Changing a nanobody against TnpV

The target, the transposon-encoded protein TnpV from Selenomonas: MPTGTEHGYWRSICKKYMQEQRADDWRYLLKIGRTDTFLNVVDQKFYEKEYSVPMEEYGVTEELKAKDPMAWIQCYNQVRAQIKERCSRTWKIFAQAMLIYSKRQESKLS

The starting nanobody: QVQLQESGGGLVQAGGSLRLSCAASGSITSSTVMGWYRQAPGKQREFVAISVDGGTDYAGSVKGRFTISRDNAKNTVYLQMNSLEPEDTAVYYCNVFEDLDAYWGQGTQVTVSA

Computed backbone of the complex, before any changes:
């Protein structure tokens, strides 16, 4: 069975991370009313990063699907897992950069 | 691919100062996210400092003592470390984050003796 990341996945792990390990920053986002905006940007960016990868360059091709559908599914799932693991290494850094932008925008408005 | 090389680590007495440098291969701009992380033996890597678009942020344990700066023309980020404490002992890693990918250096050892 082909598997993939659902919308909201990156939002959910980011929310948990913020609440558990970045509680002061999370309280700041709550104070300024920006929690949903923050989490949705993280989710959108990493969902788009995952699904913009050209799968055919990794061997997940229509030729393979026609020739051996089970091998295609296995290749698809393996490539998706690799992409997701790569993204899992970097979303926290993106979140930290976004916190800088959020604090700067609030400072300018005040 | 961005390749990173840290330098400037060493042995220093408590209260002393060190300046770390990290040279990046390839072009960086003010919008390139650059930072420093550190890892003491047996501990997880922890955030130290980050710089993007003229903004900076620091871990609470180093705020007021460490300063991140950058020279984009030289593709280099710096970490000025003042008032060093033995708890600052760690391998320090440079980081560049661009196009949602992270690049890391091999690290430079900083040892602060009592």
């Amino acid at each position: 069975m082909p598997t993939g990341t659902e919308h909201g996945y990156w939002r959910s792990i980011c929310k948990k991370y913020m609440q558990e390990q970045r509680a002061d920053d999370w309280r700041y986002l709550l104070k300024i009313g920006r929690t949903d905006t923050f989490l949705n940007v993280v989710d959108q960016k990493f969902y788009e990063k995952e699904y913009s990868v050209p799968m055919e360059e990794y061997g997940v091709t229509e030729e393979l699907k026609a020739k051996d559908p089970m091998a295609w599914i296995q290749c698809y799932n393996q490539v998706r897992a690799q992409i997701k693991e790569r993204c899992s290494r970097t979303w926290k850094i993106f979140a930290q950069a976004m916190l800088i932008y959020s604090k700067r925008q609030e400072s300018k408005l005040s | 691919q961005v390749q990173l090389q840290e330098s400037g680590g060493g042995l220093v007495q408590a209260g002393g100062s060190l300046r770390l440098s990290c040279a990046a291969s390839g072009s960086i701009t003010s919008s390139t996210v650059m930072g420093w992380y550190r890892q003491a033996p047996g501990k997880q890597r922890e955030f130290v400092a980050i710089s993007v678009d003229g903004g900076t942020d620091y871990a609470g344990s180093v705020k007021g003592r460490f300063t991140i700066s950058r020279d984009n023309a030289k593709n280099t980020v710096y970490l000025q470390m003042n008032s060093l404490e033995p708890e600052d002992t760690a391998v320090y890693y440079c980081n560049v984050f661009e196009d949602l990918d992270a690049y890391w250096g091999q690290g430079t050892q900083v040892t602060v003796s009592a």

The site is mostly helical. Target Thr90, Ile93, Phe94, Ala97, Ile100 and Tyr101 form a largely nonpolar stretch, with Gln96 in its midst and Arg104 in the loop beyond. Another helical segment contributes Lys45, Phe46 and Lys49. The nanobody's CDR3 covers these three and the Thr90 end of the stretch, CDR1 meets Ala97, and CDR2 runs from Gln96 to Arg104, while framework Phe47 and Trp104 rest against target Gln96 and Ile93.

Every structure and binding effect described here is computed, and none is measured. Residues are numbered sequentially along each chain, without an antibody numbering scheme. All changes are in the binder, and each variant is compared with the parent sequence, the best design up to that point.

1. What does A102L do in CDR3? It underperforms in silico. Binder Ala102 only grazes target Thr90 and Ile93, and with leucine there the complex cannot be modelled reliably. A light contact need not mean spare room, and the larger side chain may crowd the helix.

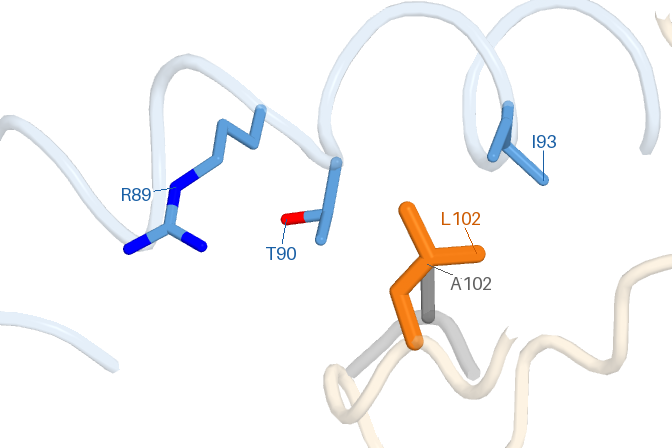
A102L is shown with target Arg89, Thr90 and Ile93, with the old side chain in gray, the new one in orange and target residues in blue. These views use one predicted model apiece and draw its polar contacts as dashes; only those that persist from model to model count as bonds in the text.

2. How does V33Y, in CDR1, compare with the parent sequence? It is far inferior by the score. Binder Val33 sits against target Ala97, whereas the tyrosine variant finds no dependable placement. Alanine lets a partner come close to the helix backbone, and the gap is probably too shallow for an aromatic ring.

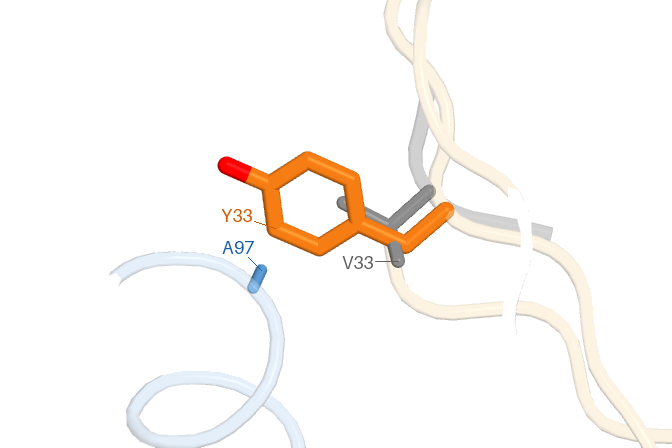
V33Y is shown beside target Ala97.

3. What follows from V52L in CDR2? The score is about level, and the parent sequence stays. Like valine, binder Leu52 lies against target Ile100 and Tyr101, and it also reaches Ala97. Its neighbor Asp53, however, stops nestling against Tyr101, so the gain and the loss may cancel.

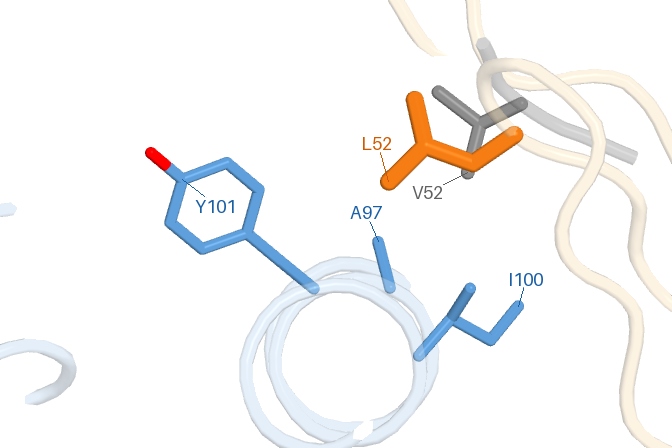
V52L is shown with target Ala97, Ile100 and Tyr101.

4. What happens with D57L, further along CDR2? It outperforms in silico and becomes the parent sequence. Binder Asp57 hydrogen-bonds to target Gln96 and touches Ile100. Leucine gives up that bond but fits against Arg22, Gln96, Leu99 and Ile100. Binder Ile50 also gains contact with target Ala97, and the backbone of binder Tyr58 forms a hydrogen bond to Arg22. Arginine and glutamine have nonpolar stems, so this patch is greasier than its residue names suggest, and covering it appears to be worth more than the lost bond.

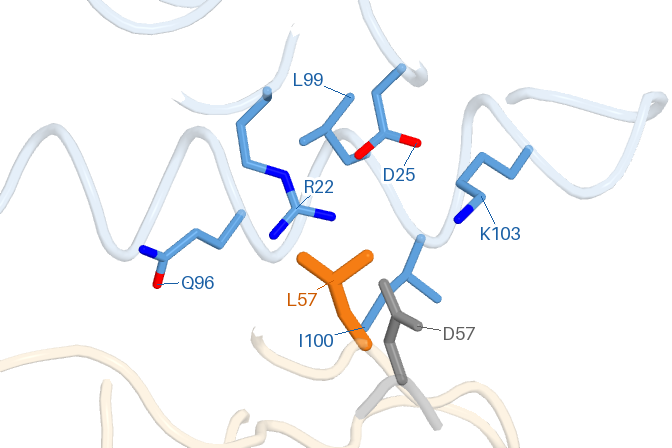
D57L is shown among target Arg22, Asp25, Gln96, Leu99, Ile100 and Lys103.

5. How does G54D fare in the same loop? It brings a predicted loss. Binder Gly54 hardly meets target Arg104, while aspartate forms a salt bridge with it, as binder Asp53 now does too. But Asp53 loses its backbone hydrogen bond to Arg104 and its close fit against target Tyr101. Salt bridges near solvent often yield little, and these seem not to repay the disturbance to the loop.

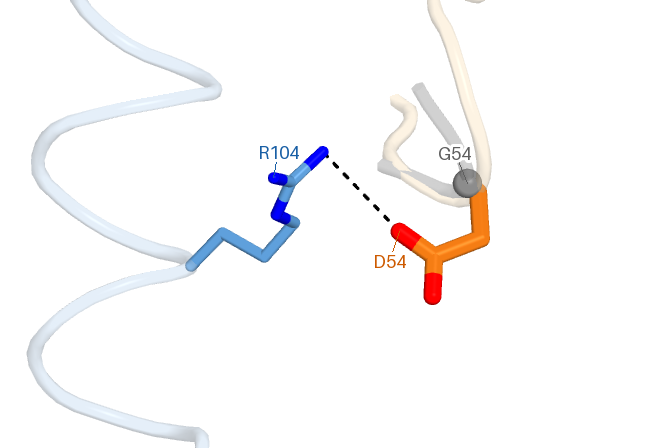
G54D is shown next to target Arg104.

6. What comes of combining V52N, G55Y and Y58P in CDR2 with D99P in CDR3? The variant underperforms badly in silico, and its position on the target is uncertain. In the parent sequence, binder Val52 covers target Ile100 and Tyr101, the Tyr58 backbone bonds to Arg22, and Gly55 and Asp99 are peripheral. Asparagine makes a nonpolar contact polar, tyrosine replaces a flexible glycine, and the prolines restrict the backbone. Any of these could be responsible.

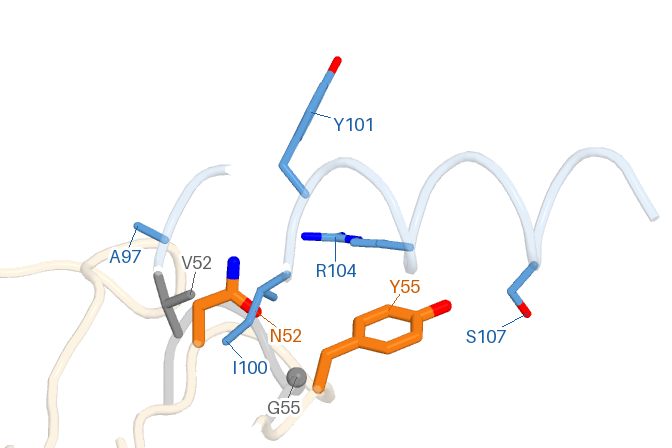
V52N and G55Y are shown with target Ala97, Ile100, Tyr101, Arg104 and Ser107.

7. What is the effect of F97L in CDR3? It is essentially a tie in silico, so the change is not kept. Binder Leu97 touches the same target residues as phenylalanine: Thr90, Ile93 and Phe94. Around it, the backbone hydrogen bond to target Lys49 passes from binder Leu100 to Asp99, binder Ala102 settles against Thr90, and binder Ile50 leaves Ala97. This patch seems to need hydrophobic cover, though not necessarily a ring.

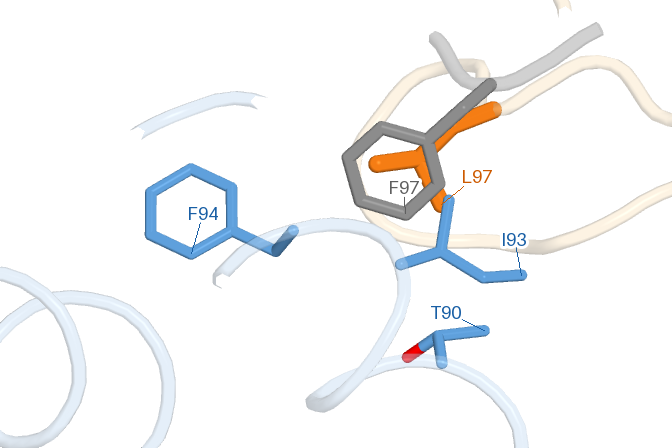
F97L is shown against target Thr90, Ile93 and Phe94.

8. And F97W, at the same position? The predicted loss is large. Binder Phe97 fits against target Thr90, Ile93 and Phe94, but tryptophan yields no trustworthy arrangement of the two proteins. Since leucine and phenylalanine both serve, the double ring probably exceeds the available space.

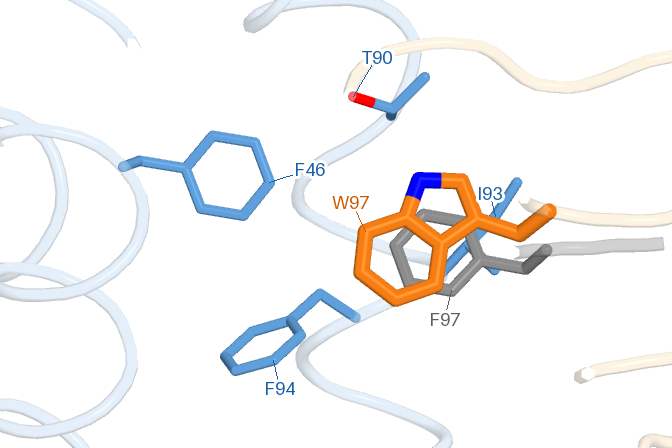
F97W is shown with target Phe46, Thr90, Ile93 and Phe94.

9. What does N95D do at the base of CDR3? It is far inferior by the score. Binder Asn95 only brushes target Ile93, yet the aspartate variant has no well-defined binding mode. So faint a contact does not explain the result. The two side chains are nearly the same size, so a plausible cause is the cost of burying a charge, or the loss of an amide that supports the loop.

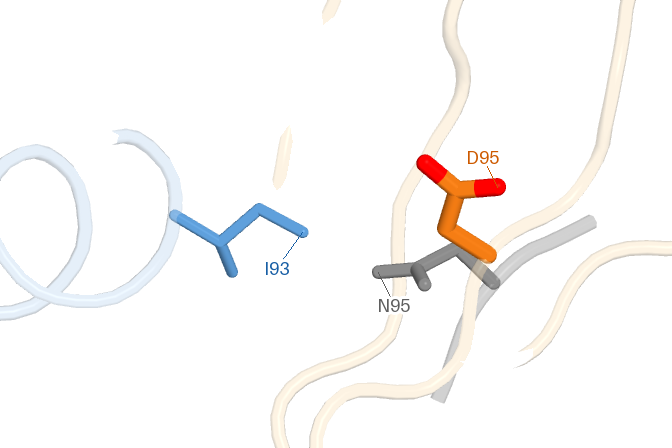
N95D is shown near target Ile93.

10. How does V33I compare, back in CDR1? It gives a predicted gain and is carried forward. Binder Ile33 rests against target Ala97 just as valine does, while binder Ile50 loses contact with target Ile100 and the backbone of binder Leu100 loses a hydrogen bond to Thr90. The contacts do not account for the improvement. One extra carbon may fill the space over Ala97 more snugly, without the bulk of tyrosine.

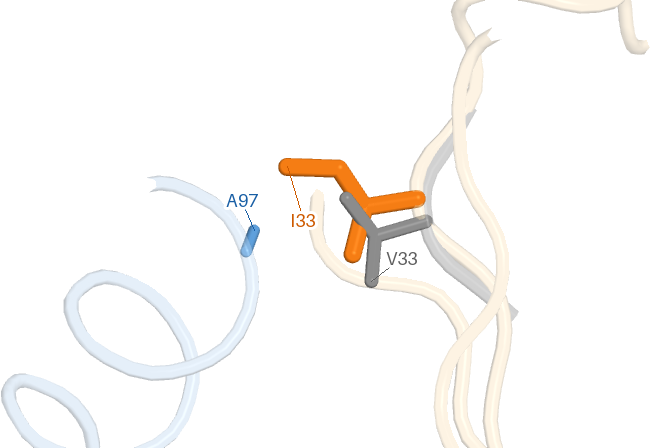
V33I is shown beside target Ala97.

11. What about the same substitution in CDR2, V52I? This variant falls far below the parent sequence in silico. Binder Ile52 keeps valine's contacts with target Ile100 and Tyr101, and the only visible cost is that binder Ile50 separates from Ala97. That hardly explains so large a drop. Leucine is tolerated in an earlier parent sequence, so side-chain shape or the presence of Ile33 may matter more than size alone.

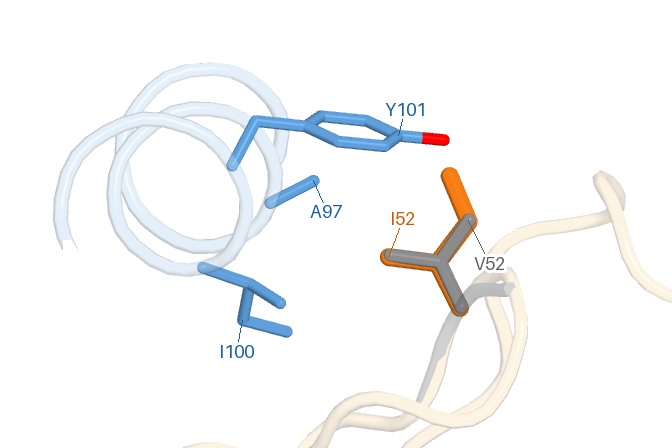
V52I is shown with target Ala97, Ile100 and Tyr101.

12. How do I33Y, V52I, L57I and F97Y perform together? They produce a large predicted loss, with no convincing docking. The changes affect the binder's hydrophobic contacts all along the target helix: Ile33 at Ala97, Val52 at Ile100 and Tyr101, Leu57 around Leu99, and Phe97 at Ile93 and Phe94. Tyr33 and Ile52 each do poorly alone, so the variant says little about Ile57 or Tyr97.

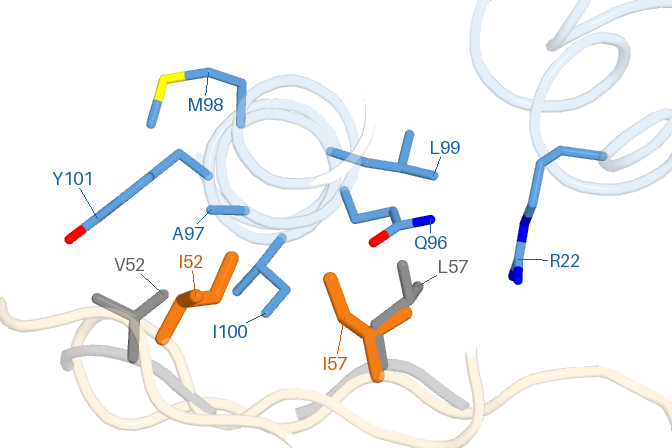
L57I and V52I are laid onto the earlier design's pose, with target Arg22 and the stretch from Gln96 to Tyr101.

13. Where does V52P leave the design? It ends up far inferior by the score. Binder Val52 covers target Ile100 and Tyr101, but with proline the model cannot settle on a placement. Proline removes a backbone hydrogen-bond donor and constrains the chain, which may distort CDR2 just before Asp53, the residue that bonds to Tyr101 and Arg104.

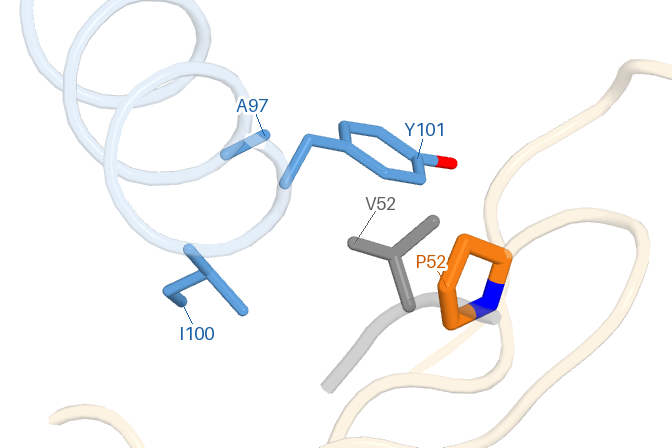
V52P is shown with target Ala97, Ile100 and Tyr101.

14. What happens when L57D restores the starting residue? The variant underperforms in silico. Binder Asp57 keeps contact with target Ile100 and forms salt bridges with Arg22 and Lys103, but it lacks leucine's fit against Gln96 and Leu99 and lies near the like-charged target Asp25. The backbone of binder Leu100 regains its bond to Thr90, while binder Tyr58 loses its bond to Arg22 and binder Tyr37 parts from Ile93. Tested in both directions, this position appears to favor nonpolar cover over charge pairing.

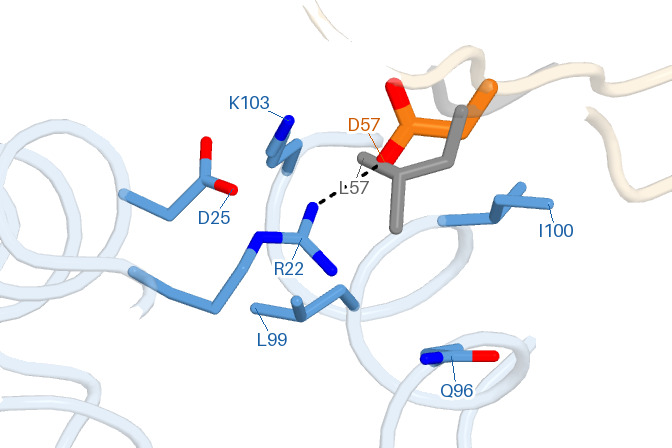
L57D is shown among target Arg22, Asp25, Gln96, Leu99, Ile100 and Lys103.

15. What results from I50G, at the start of CDR2? The predicted loss is steep. Binder Ile50 lies against target Gln96 and Ala97, whereas glycine merely skims Ile100. Binder Val52 picks up Ala97 and the Leu100 backbone bonds to Thr90, but binder Leu57 and Tyr58 both lose target Arg22, and Tyr37 loses Ile93. Removing the side chain probably leaves a hollow in the middle of the interface and unsettles the neighbors.

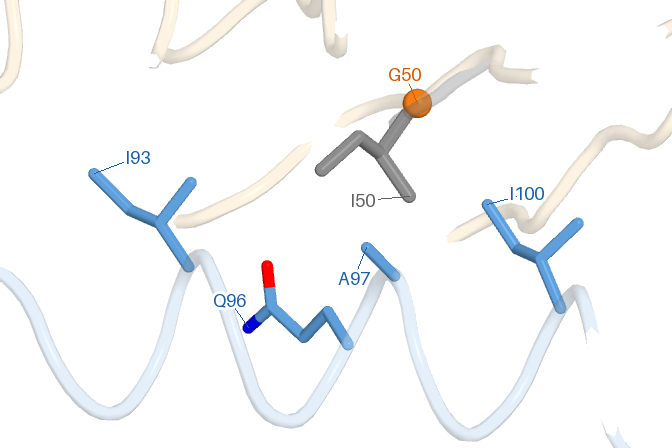
I50G is shown with target Ile93, Gln96, Ala97 and Ile100.

16. How does A59G in CDR2 fare alongside F97L, D99N and D101E in CDR3? The variant is superior by the score, and all four changes enter the parent sequence. Its contacts look much the same. Binder position 59 still grazes target Arg22, Leu97 covers Thr90, Ile93 and Phe94, position 99 still has no lasting partner, and Glu101 preserves the salt bridge to Lys49. Glutamate's longer reach or the removal of a charge at 99 might help, but the contacts do not explain the gain. F97L is neutral alone in an earlier parent sequence, and no single change can be credited.

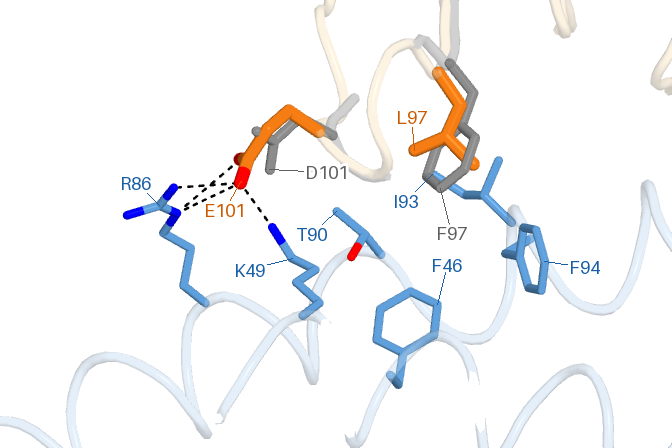
F97L and D101E are shown with target Phe46, Lys49, Arg86, Thr90, Ile93 and Phe94.

17. What do I33R in CDR1 and L100A, E101L and A102G in CDR3 do as a set? They underperform by a wide margin in silico, leaving the binding geometry unresolved. Arginine puts a long, charged side chain where binder Ile33 meets target Ala97. Alanine removes most of binder Leu100, which nestles among target Lys45, Phe46, Lys49 and Phe94. Leu101 cannot form the salt bridge to Lys49, and Gly102 may loosen the loop. Their separate shares of the loss are unknown.

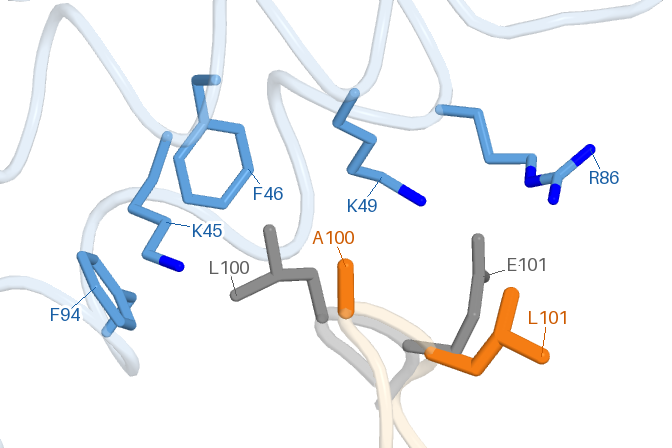
L100A and E101L are laid onto the earlier design's pose, with target Lys45, Phe46, Lys49, Arg86 and Phe94.

18. What is the result of I33E, I50L, L57D and L100F together? It is a large predicted loss, and no placement is credible. Binder Glu33 brings a charge to nonpolar target Ala97, Leu50 reshapes the contact with Gln96 and Ala97, and Phe100 needs more room than leucine beside target Phe46 and Phe94. L57D is already unfavorable alone, but the other three changes cannot be judged individually.

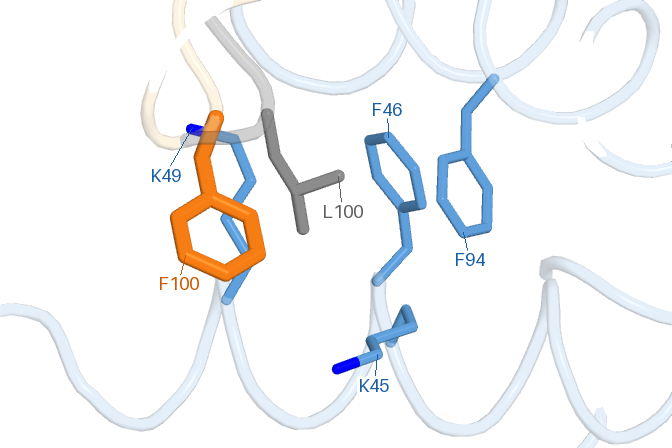
L100F is laid onto the earlier design's pose, with target Lys45, Phe46, Lys49 and Phe94.

The best design overall is variant 16, which carries V33I, D57L, A59G, F97L, D99N and D101E. It is far superior to the start by the score, and its interface is predicted with confidence.

Its sequence: QVQLQESGGGLVQAGGSLRLSCAASGSITSSTIMGWYRQAPGKQREFVAISVDGGTLYGGSVKGRFTISRDNAKNTVYLQMNSLEPEDTAVYYCNVLENLEAYWGQGTQVTVSA

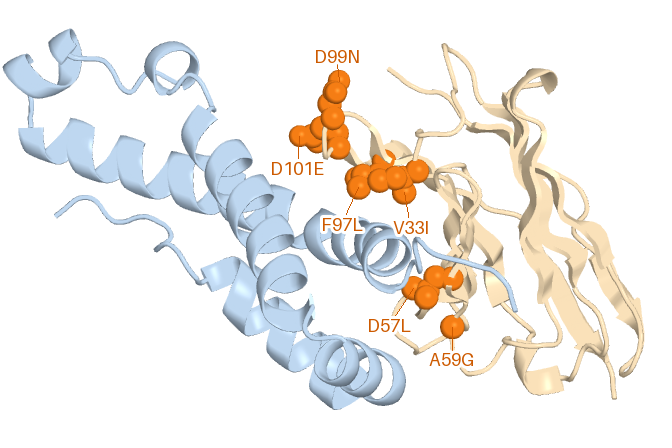
The whole final complex is shown with the target in pale blue, the binder in pale orange and the side chains that differ from the start as orange spheres.

What does this target want from a binder? The predictions favor medium-sized hydrophobic side chains along the helix from target Thr90 to Tyr101. On the binder, that means isoleucine at 33 over Ala97, isoleucine at 50 against Gln96 and Ala97, valine or leucine at 52 against Ile100 and Tyr101, and leucine or phenylalanine at 97 over Thr90, Ile93 and Phe94. Leucine at 57 is preferred to aspartate on the patch formed by Arg22, Gln96, Leu99 and Ile100.

The best model also seats binder Leu100 by target Phe46 and Phe94, with framework Tyr37, Phe47 and Trp104 supporting the middle of the site. Its polar links run from binder Asp53 to target Tyr101 and Arg104, from the Tyr58 backbone to Arg22, from Tyr37 to Gln96, and from Glu101 and the Leu100 backbone to Lys49. None of these binder residues is tested by a change on its own.

The predictions disfavor extra bulk in the form of Tyr33, Trp97 or Leu102, as well as glycine at 50 and isoleucine or proline at 52. They also disfavor aspartate at 54, 57 and 95, even where it forms salt bridges. At this site, a close nonpolar fit is expected to do more for binding than added charge pairs.